Researcher: The site on stage V sporulation protein S from Deinococcus combines small and oily helix residues, a strand with backbone groups to satisfy, and a polar loop. How can one nanobody suit all three?

Target: MQLKVASHSAPKALAGAVSGLLRETPQVELQAVGPQAVNQAVKALAIARGYLEGDGIDLIVQPAFAPAQQGGVQMLLLVTAIRRL

Starting nanobody, numbered sequentially rather than by an antibody scheme: QVQLQESGGGLVQAGGSLRLSCAASGRTSSIAQMGWFRQAPGKEREFVATIFASVDITYYTDSVKGRFTISRDNAKNTVYLQMNSLKPDDTAVYYCAATETYTVDYSDPDVWDYWGQGTQVTVSS

A model of the two together, with the target as the first chain:
Amino acid sequence: MQLKVASHSAPKALAGAVSGLLRETPQVELQAVGPQAVNQAVKALAIARGYLEGDGIDLIVQPAFAPAQQGGVQMLLLVTAIRRL
Amino acid sequence: QVQLQESGGGLVQAGGSLRLSCAASGRTSSIAQMGWFRQAPGKEREFVATIFASVDITYYTDSVKGRFTISRDNAKNTVYLQMNSLKPDDTAVYYCAATETYTVDYSDPDVWDYWGQGTQVTVSS
């Protein structure tokens, strides 16, 4: 599952989407182009940890570079749910 | 490669209800998210509601919260907009839209990959 992150994406809205997706799937991939979009993605991941705490879910993030669709480079953030039992 | 067809528009009295449908065809497995926009005469197209294909995450514009409900039937590749307590200000052409990547920037029409032709909704006083 892939979630696009824009430079103007609200971190709280992104966190809600990440949290909702991770309750149903083990992984979500955030796609961010440019430094401001990456900033919004990282802020959203920090907020999502708080949203998921009551579910017994934490997350890890594996960043990678990839070709962007319009040319240049994008950041992929592979987010994996870690369940605490 | 995805086609969207709206239906269910029409003329309704203020306070009444309508249900819009949007049937997707073609490469429907690539759809991550669907939504509804509307455009009144002389106004820009505005976001109404959206739903994620794989999870029950929904968003609404403020003016329709509590009156409109978006839902989906994945077996039919169809999204619905149940419109209750309709007002004359809800009069518009309603457009279905779809995108292949999840987004929270749903109010921007440019994030949507596919559009339907629109269905007219007219709410009389």
């Amino acid at each position: 599952m892939q979630l696009k992150v824009a430079s103007h994406s609200a971190p709280k809205a992104l966190a809600g989407a990440v949290s909702g997706l991770l309750r149903e799937t083990p992984q979500v991939e955030l796609q961010a182009v440019g430094p401001q979009a990456v900033n919004q993605a990282v802020k959203a991941l920090a907020i999502a940890r708080g949203y998921l705490e009551g579910d017994g879910i934490d997350l890890i993030v594996q960043p990678a570079f990839a070709p962007a669709q319009q040319g240049g480079v994008q950041m992929l953030l592979l987010v994996t749910a870690i369940r605490r039992l | 490669q995805v086609q969207l067809q709206e239906s269910g528009g029409g003329l309704v009295q203020a306070g009444g209800s309508l249900r819009l449908s949007c049937a997707a065809s073609g490469r429907t497995s690539s759809i991550a998210q669907m939504g509804w926009f509307r455009q009144a005469p002389g106004k820009e197209r505005e976001f109404v509601a959206t739903i994620f294909a794989s999870v029950d995450i929904t968003y609404y514009t403020d003016s329709v919260k509590g009156r409109f409900t978006i839902s989906r039937d994945n077996a039919k590749n169809t999204v619905y907009l149940q419109m209750n307590s309709l007002k004359p200000d809800d009069t518009a052409v309603y457009y279905c839209a779809a995108t292949e990547t999840y987004t929270v920037d749903y109010s921007d029409p440019d994030v949507w990959d596919y559009w339907g032709q629109g269905t007219q909704v007219t709410v009389s006083s």

Modeller: Mainly through CDR2 and CDR3. The structures and binding effects here, however plausible, are computed rather than measured.

Researcher: The first step changes the binder with Y59R and V104I. Tyr59 in CDR2 grazes target Ala13 and Ala17; Val104 in CDR3 rests on target Ala13 and Leu14. I need predicted binding at least as good as the start. Does this clear that bar?

Modeller: No, it falls far short, with no reliable pose. Added charge or bulk may suit this nonpolar helix face poorly, but either change could be responsible.

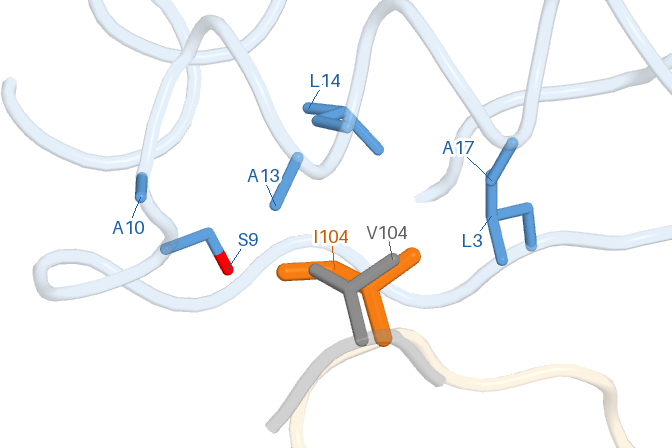
V104I near target Ala13 and Leu14, with the old side chain gray, the new orange and target residues blue. Throughout, dashed lines are the polar contacts of just the one model drawn; some don't hold up in repeat predictions, and the text doesn't count them.

Researcher: Take S54K and T101I. Ser54 in CDR2 brushes target Met1 and Leu21; Thr101 in CDR3 lies against target Gln2, Leu3 and Lys4. Do they push predicted affinity up or down?

Modeller: Up, making this the current lead. Lys54 packs against target Met1, and Ile101 keeps the strand contacts. Both offer more hydrocarbon to bury, which may help, though their shares are unknown.

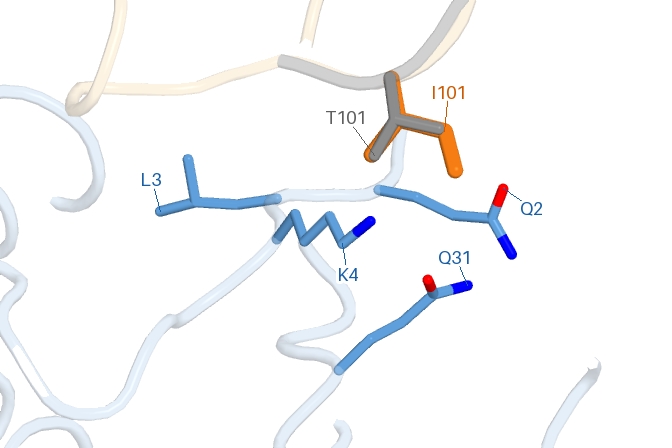
T101I beside target Gln2, Leu3 and Lys4.

Researcher: Consider F52I and Y102F. Phe52 covers target Ala17 and Leu21. Tyr102 contacts target Met1, Gln2, Leu3 and Leu21, and its backbone hydrogen-bonds to those of target Gln2 and Lys4. Which way does predicted affinity move?

Modeller: Steeply downward, leaving no dependable pose. Isoleucine may cover the helix less well than a ring, but the lost hydroxyl could also matter.

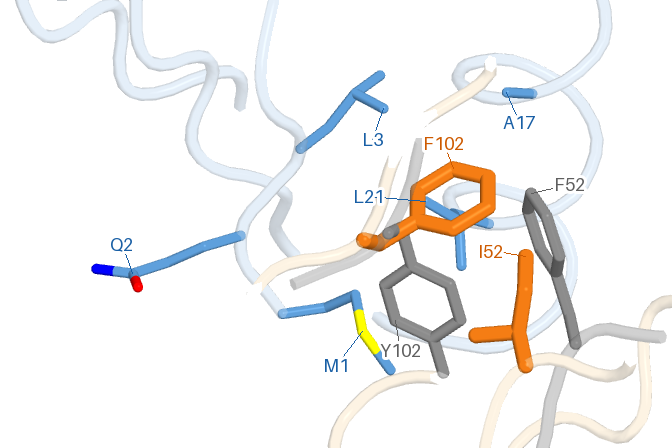
Y102F and F52I with target Leu3, Ala17 and Leu21.

Researcher: F52G, Y59D, Y102S and D105A replace those three aromatics and Asp105, which hydrogen-bonds to target Ser9. Is the variant predicted to at least match the current lead?

Modeller: No, it falls far below and cannot be placed confidently. Removing so much packing surface along with a hydrogen bond is the likely cause.

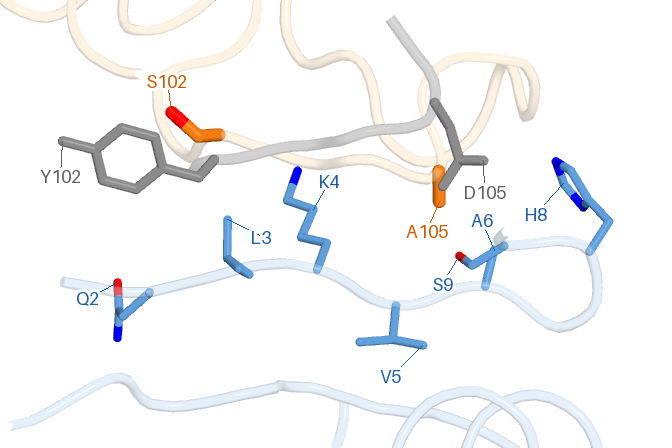
Y102S and D105A near target Leu3, Lys4 and Ser9.

Researcher: I'd welcome your opinion on I101S with Y102M, both at residues lying along the target strand. Is predicted affinity up or down?

Modeller: Neither, it seems, so the current lead stays. Ser101 retains only target Lys4, while Met102 preserves tyrosine's packing partners and backbone bonds. A flexible hydrophobic chain can apparently replace the ring, at least in this pairing.

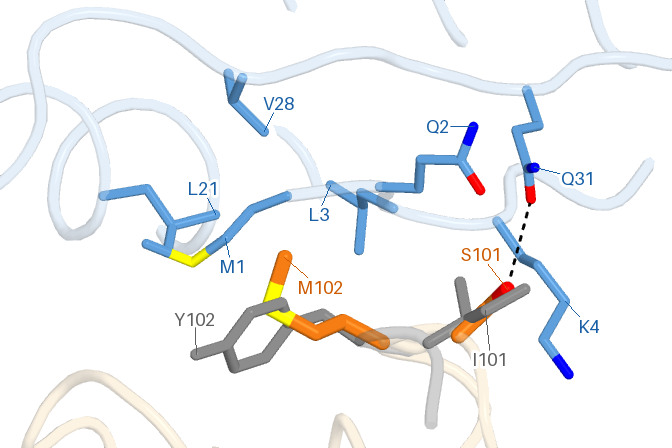
Y102M and I101S beside target Met1, Leu3, Lys4 and Leu21.

Researcher: Now pair Y59R, at the helix-grazing tyrosine, with Y102F, at the strand-pairing one. Where does predicted affinity go?

Modeller: Downward. Phe102 keeps the existing contacts, but Arg59 finds no stable partner and binder Phe52 loses target Leu21. CDR2 may be disturbed, though neither change is isolated.

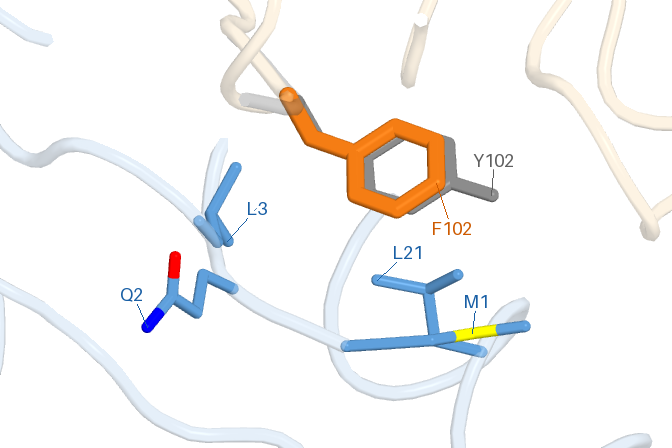
Y102F among target Met1, Gln2, Leu3 and Leu21.

Researcher: This step combines D56R, I57V, I101T and P109L. Ile57 rests on target Gly20 and Ile101 on the strand; Asp56 and Pro109 have no lasting contact. Does predicted binding clear the bar?

Modeller: No, it misses widely. Val57 keeps target Gly20, and binder Tyr59 gains a hydrogen bond to target Ala13's backbone, but Thr101 retains only target Lys4. Ser101 did likewise without an overall cost, so altered loop shape or charge may contribute.

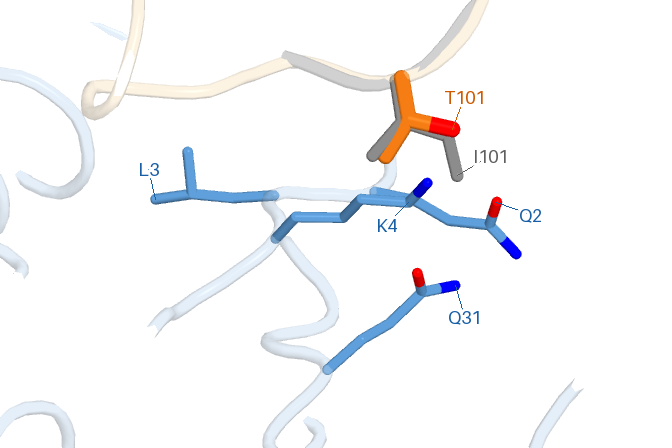
I101T next to target Gln2, Leu3 and Lys4.

Researcher: Thr103 only skims target Leu3. Does T103A push predicted affinity up or down?

Modeller: Down. Ala103 lightly touches target Leu3 and Lys4, which explains little. Threonine's branched side chain may help keep this stretch extended.

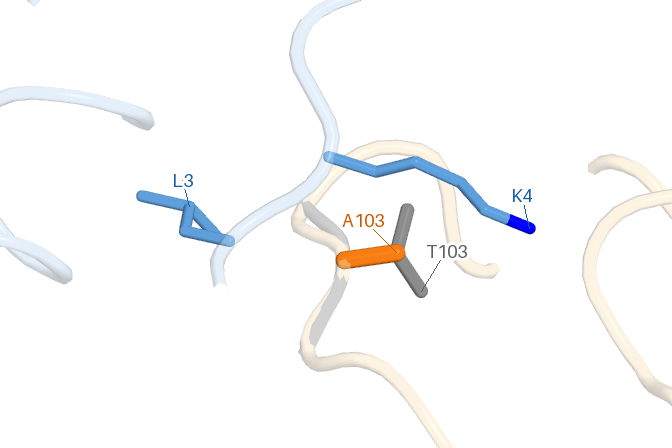
T103A near target Leu3 and Lys4.

Researcher: F52T, Y59D, I101L and D105H alter two helix-facing rings, a strand contact and the partner of target Ser9. Which direction does computed affinity take?

Modeller: Sharply downward, without a trustworthy pose. Polar groups replacing rings may suit the helix badly, and histidine may not reproduce aspartate's hydrogen bond. I cannot separate the effects.

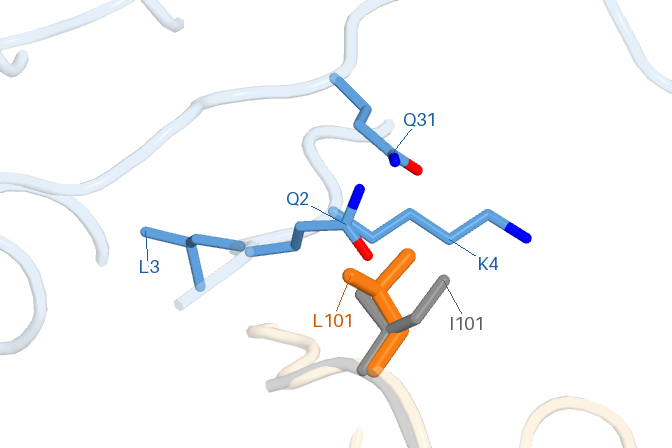
I101L, laid onto the earlier design's pose, beside target Gln2, Leu3 and Lys4.

Researcher: I101K and Y102F both change residues packed against the target strand. Does this variant meet the current lead in predicted binding?

Modeller: No, it falls short. Phe102 holds its contacts, while Lys101 leaves target Gln2, Leu3 and Lys4 to pack and hydrogen-bond with target Gln31. Positive charge near target Lys4 could be unfavorable, as could losing tyrosine's hydroxyl.

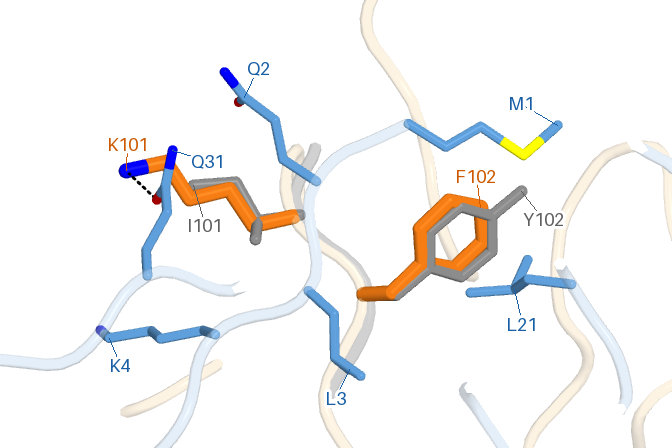
Y102F and I101K with target Leu3, Lys4 and Gln31.

Researcher: What about K54P, Y59L, Y102H and D105I? The old residues meet target Met1, the helix, the strand and Ser9, respectively. Up or down in the prediction?

Modeller: Far down, and no convincing pose emerges. Proline may distort CDR2, histidine brings polarity to an oily patch, and isoleucine's side chain cannot hydrogen-bond. Any could contribute.

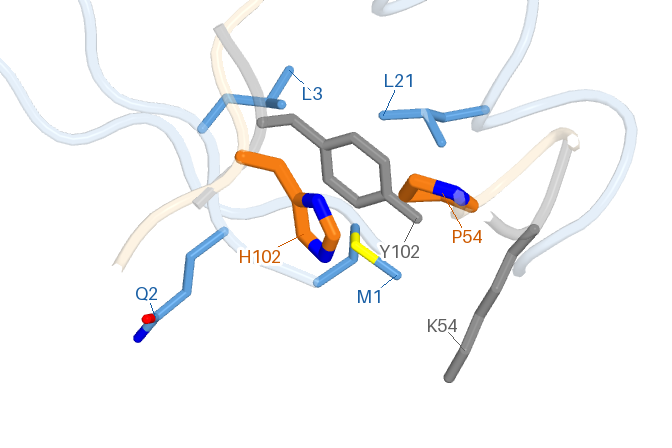
Y102H and K54P near target Met1, Leu3 and Leu21.

Researcher: Ile57 sits over target Gly20. Which way does I57Y move predicted affinity?

Modeller: Downward. Tyr57 packs on target Ala17 instead. Glycine lets a neighbor approach the helix closely, and a large ring probably fits there less snugly.

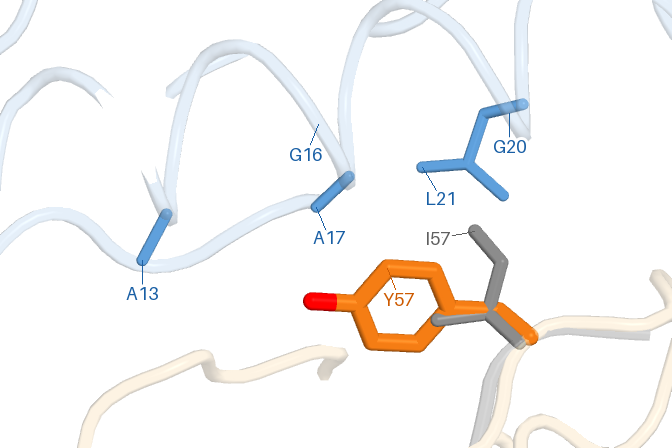
I57Y beside target Ala17 and Gly20.

Researcher: Take D56S, T99Q, I101T and S107D. Only Ile101 has steady contacts, along the target strand. Does predicted binding reach the current lead's?

Modeller: No, it is much weaker. Thr101 keeps the strand contacts, Gln99 grazes target Lys4, and Ser56 and Asp107 stay uninvolved. The contacts don't account for the drop.

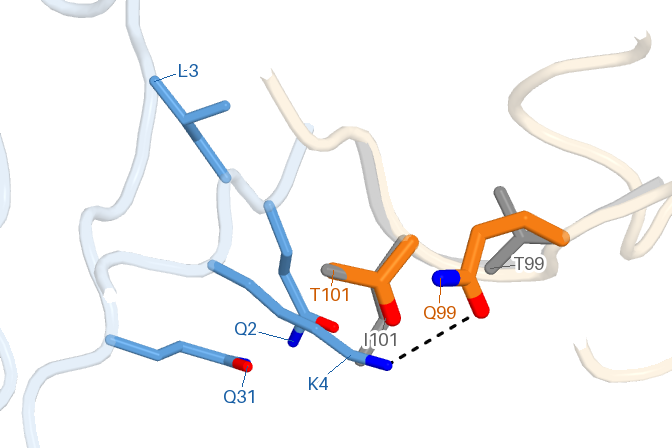
I101T and T99Q near target Gln2, Leu3 and Lys4.

Researcher: Tyr106 in CDR3 has no consistent target contact. Does Y106P push predicted affinity up or down?

Modeller: Up, and it joins the current lead. Pro106 has no steady contact either, while binder Phe52 loses target Leu21 and binder Ile57 loses target Gly20. Contacts cannot explain the gain; proline may stiffen CDR3 in a useful shape.

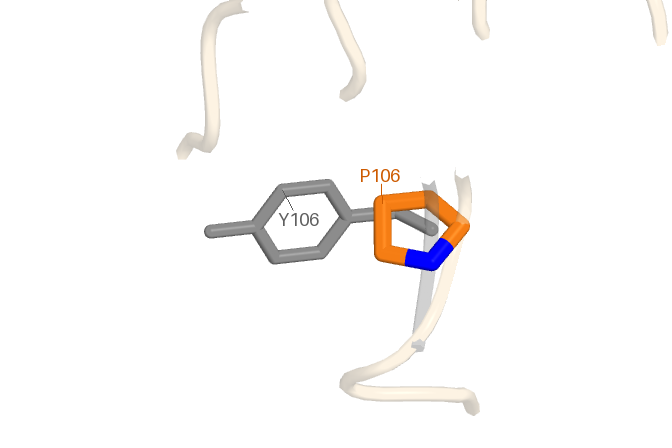
Y106P, with no target residue close enough to draw.

Researcher: Y102N and T103M replace the strand-pairing tyrosine and its neighbor, which skims target Leu3. Where does predicted affinity head?

Modeller: Far downward, with the pose uncertain. Small, polar asparagine probably covers target Met1, Leu3 and Leu21 poorly, although losing Thr103 may also matter.

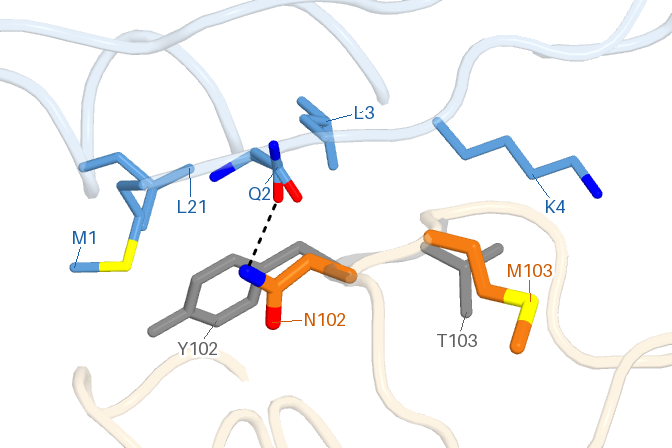
Y102N and T103M with target Met1, Leu3 and Leu21.

Researcher: T58I, T99A, E100K and D110G all change residues without stable target contacts. Does predicted binding clear the bar?

Modeller: Yes, and surpasses it, so all four enter the current lead. Gly110 brushes target Lys4, while the other three remain uninvolved. Binder Ile57 now packs on target Ala17, and binder Asp108 hydrogen-bonds to target His8. The loops may settle differently, but no single change can take the credit.

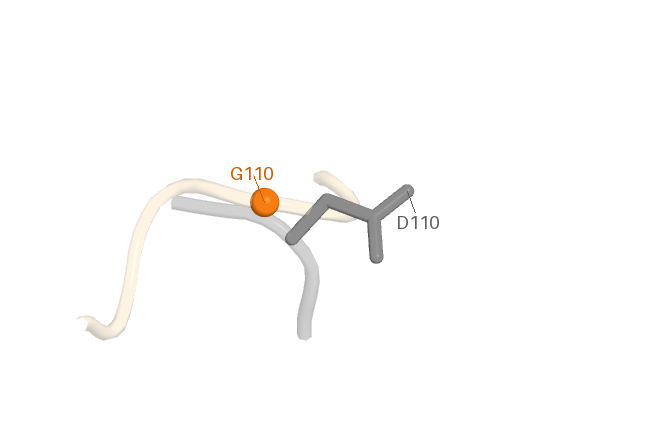
D110G, with no target residue near enough to show.

Researcher: Ala53 in CDR2 makes no lasting target contact. Is A53S predicted to raise or lower affinity?

Modeller: Neither, apparently, and alanine stays. Ser53 also finds no partner, so its small hydroxyl probably costs and adds little.

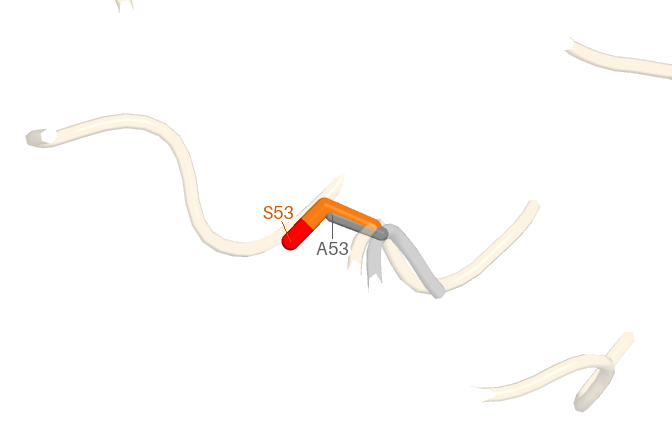
A53S, with no target residue within drawing range.

Researcher: Asp105 packs against and hydrogen-bonds to target Ser9. Which direction does D105E move predicted affinity?

Modeller: Strongly downward. Glu105 abandons target Ser9 to rest on target His8, and binder Asp108 loses its hydrogen bond to that histidine. The charge is unchanged, so the extra methylene likely spoils a precise fit.

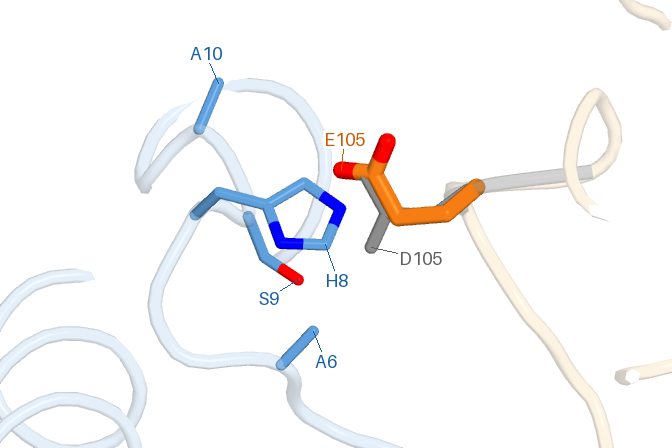
D105E near target His8 and Ser9.

Researcher: Val111 in CDR3 just brushes target Lys4. Does V111S at least match the current lead in predicted binding?

Modeller: No, it falls short. Ser111 still grazes target Lys4, and binder Gly110 even gains a backbone hydrogen bond to it. The contacts leave the loss unexplained; valine may support the loop's own packing.

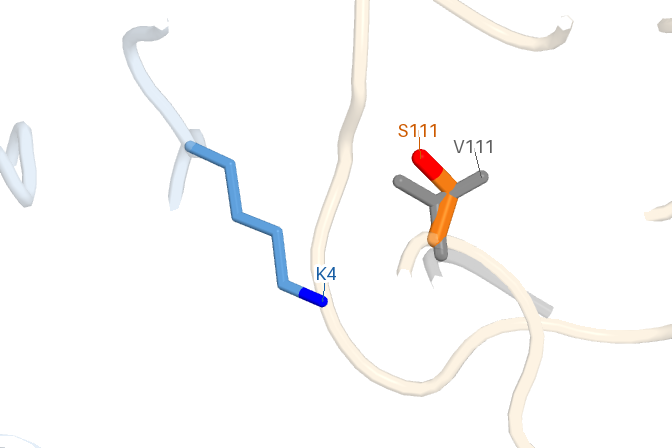
V111S beside target Lys4.

Researcher: Which design comes out best overall?

Modeller: The one carrying S54K, T58I, T99A, E100K, T101I, Y106P and D110G. It is predicted to bind far better than the start, with a confidently modelled interface in which binder Phe52 again reaches target Leu21.

Final design: QVQLQESGGGLVQAGGSLRLSCAASGRTSSIAQMGWFRQAPGKEREFVATIFAKVDIIYYTDSVKGRFTISRDNAKNTVYLQMNSLKPDDTAVYYCAAAKIYTVDPSDPGVWDYWGQGTQVTVSS

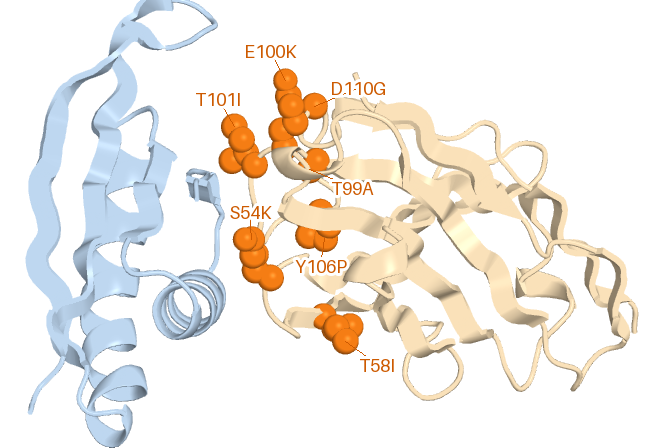
The final complex, with target pale blue, binder pale orange and side chains that differ from the start as orange spheres.

Researcher: So what does this target want from a binder?

Modeller: The predictions favor backbone pairing with target Gln2 and Lys4 through binder position 102, with a sizeable hydrophobic side chain there: tyrosine, or methionine in one pairing. Beside it they favor Ile101, though serine can be tolerated, and Thr103.

Against the target helix, the favored design uses nonpolar Phe52, Val55, Ile57 and Val104, while Lys54 covers target Met1. At the polar loop, binder Asp105 bonds to target Ser9 and binder Asp108 to target His8. Pro106 and Val111 seem to help indirectly.

The predictions argue against lengthening Asp105, putting tyrosine at 57, trimming Thr103 to alanine or making Val111 a serine. Variants that replace Phe52 or Tyr59, or put serine, histidine or asparagine at 102, also fare poorly, though always alongside other changes.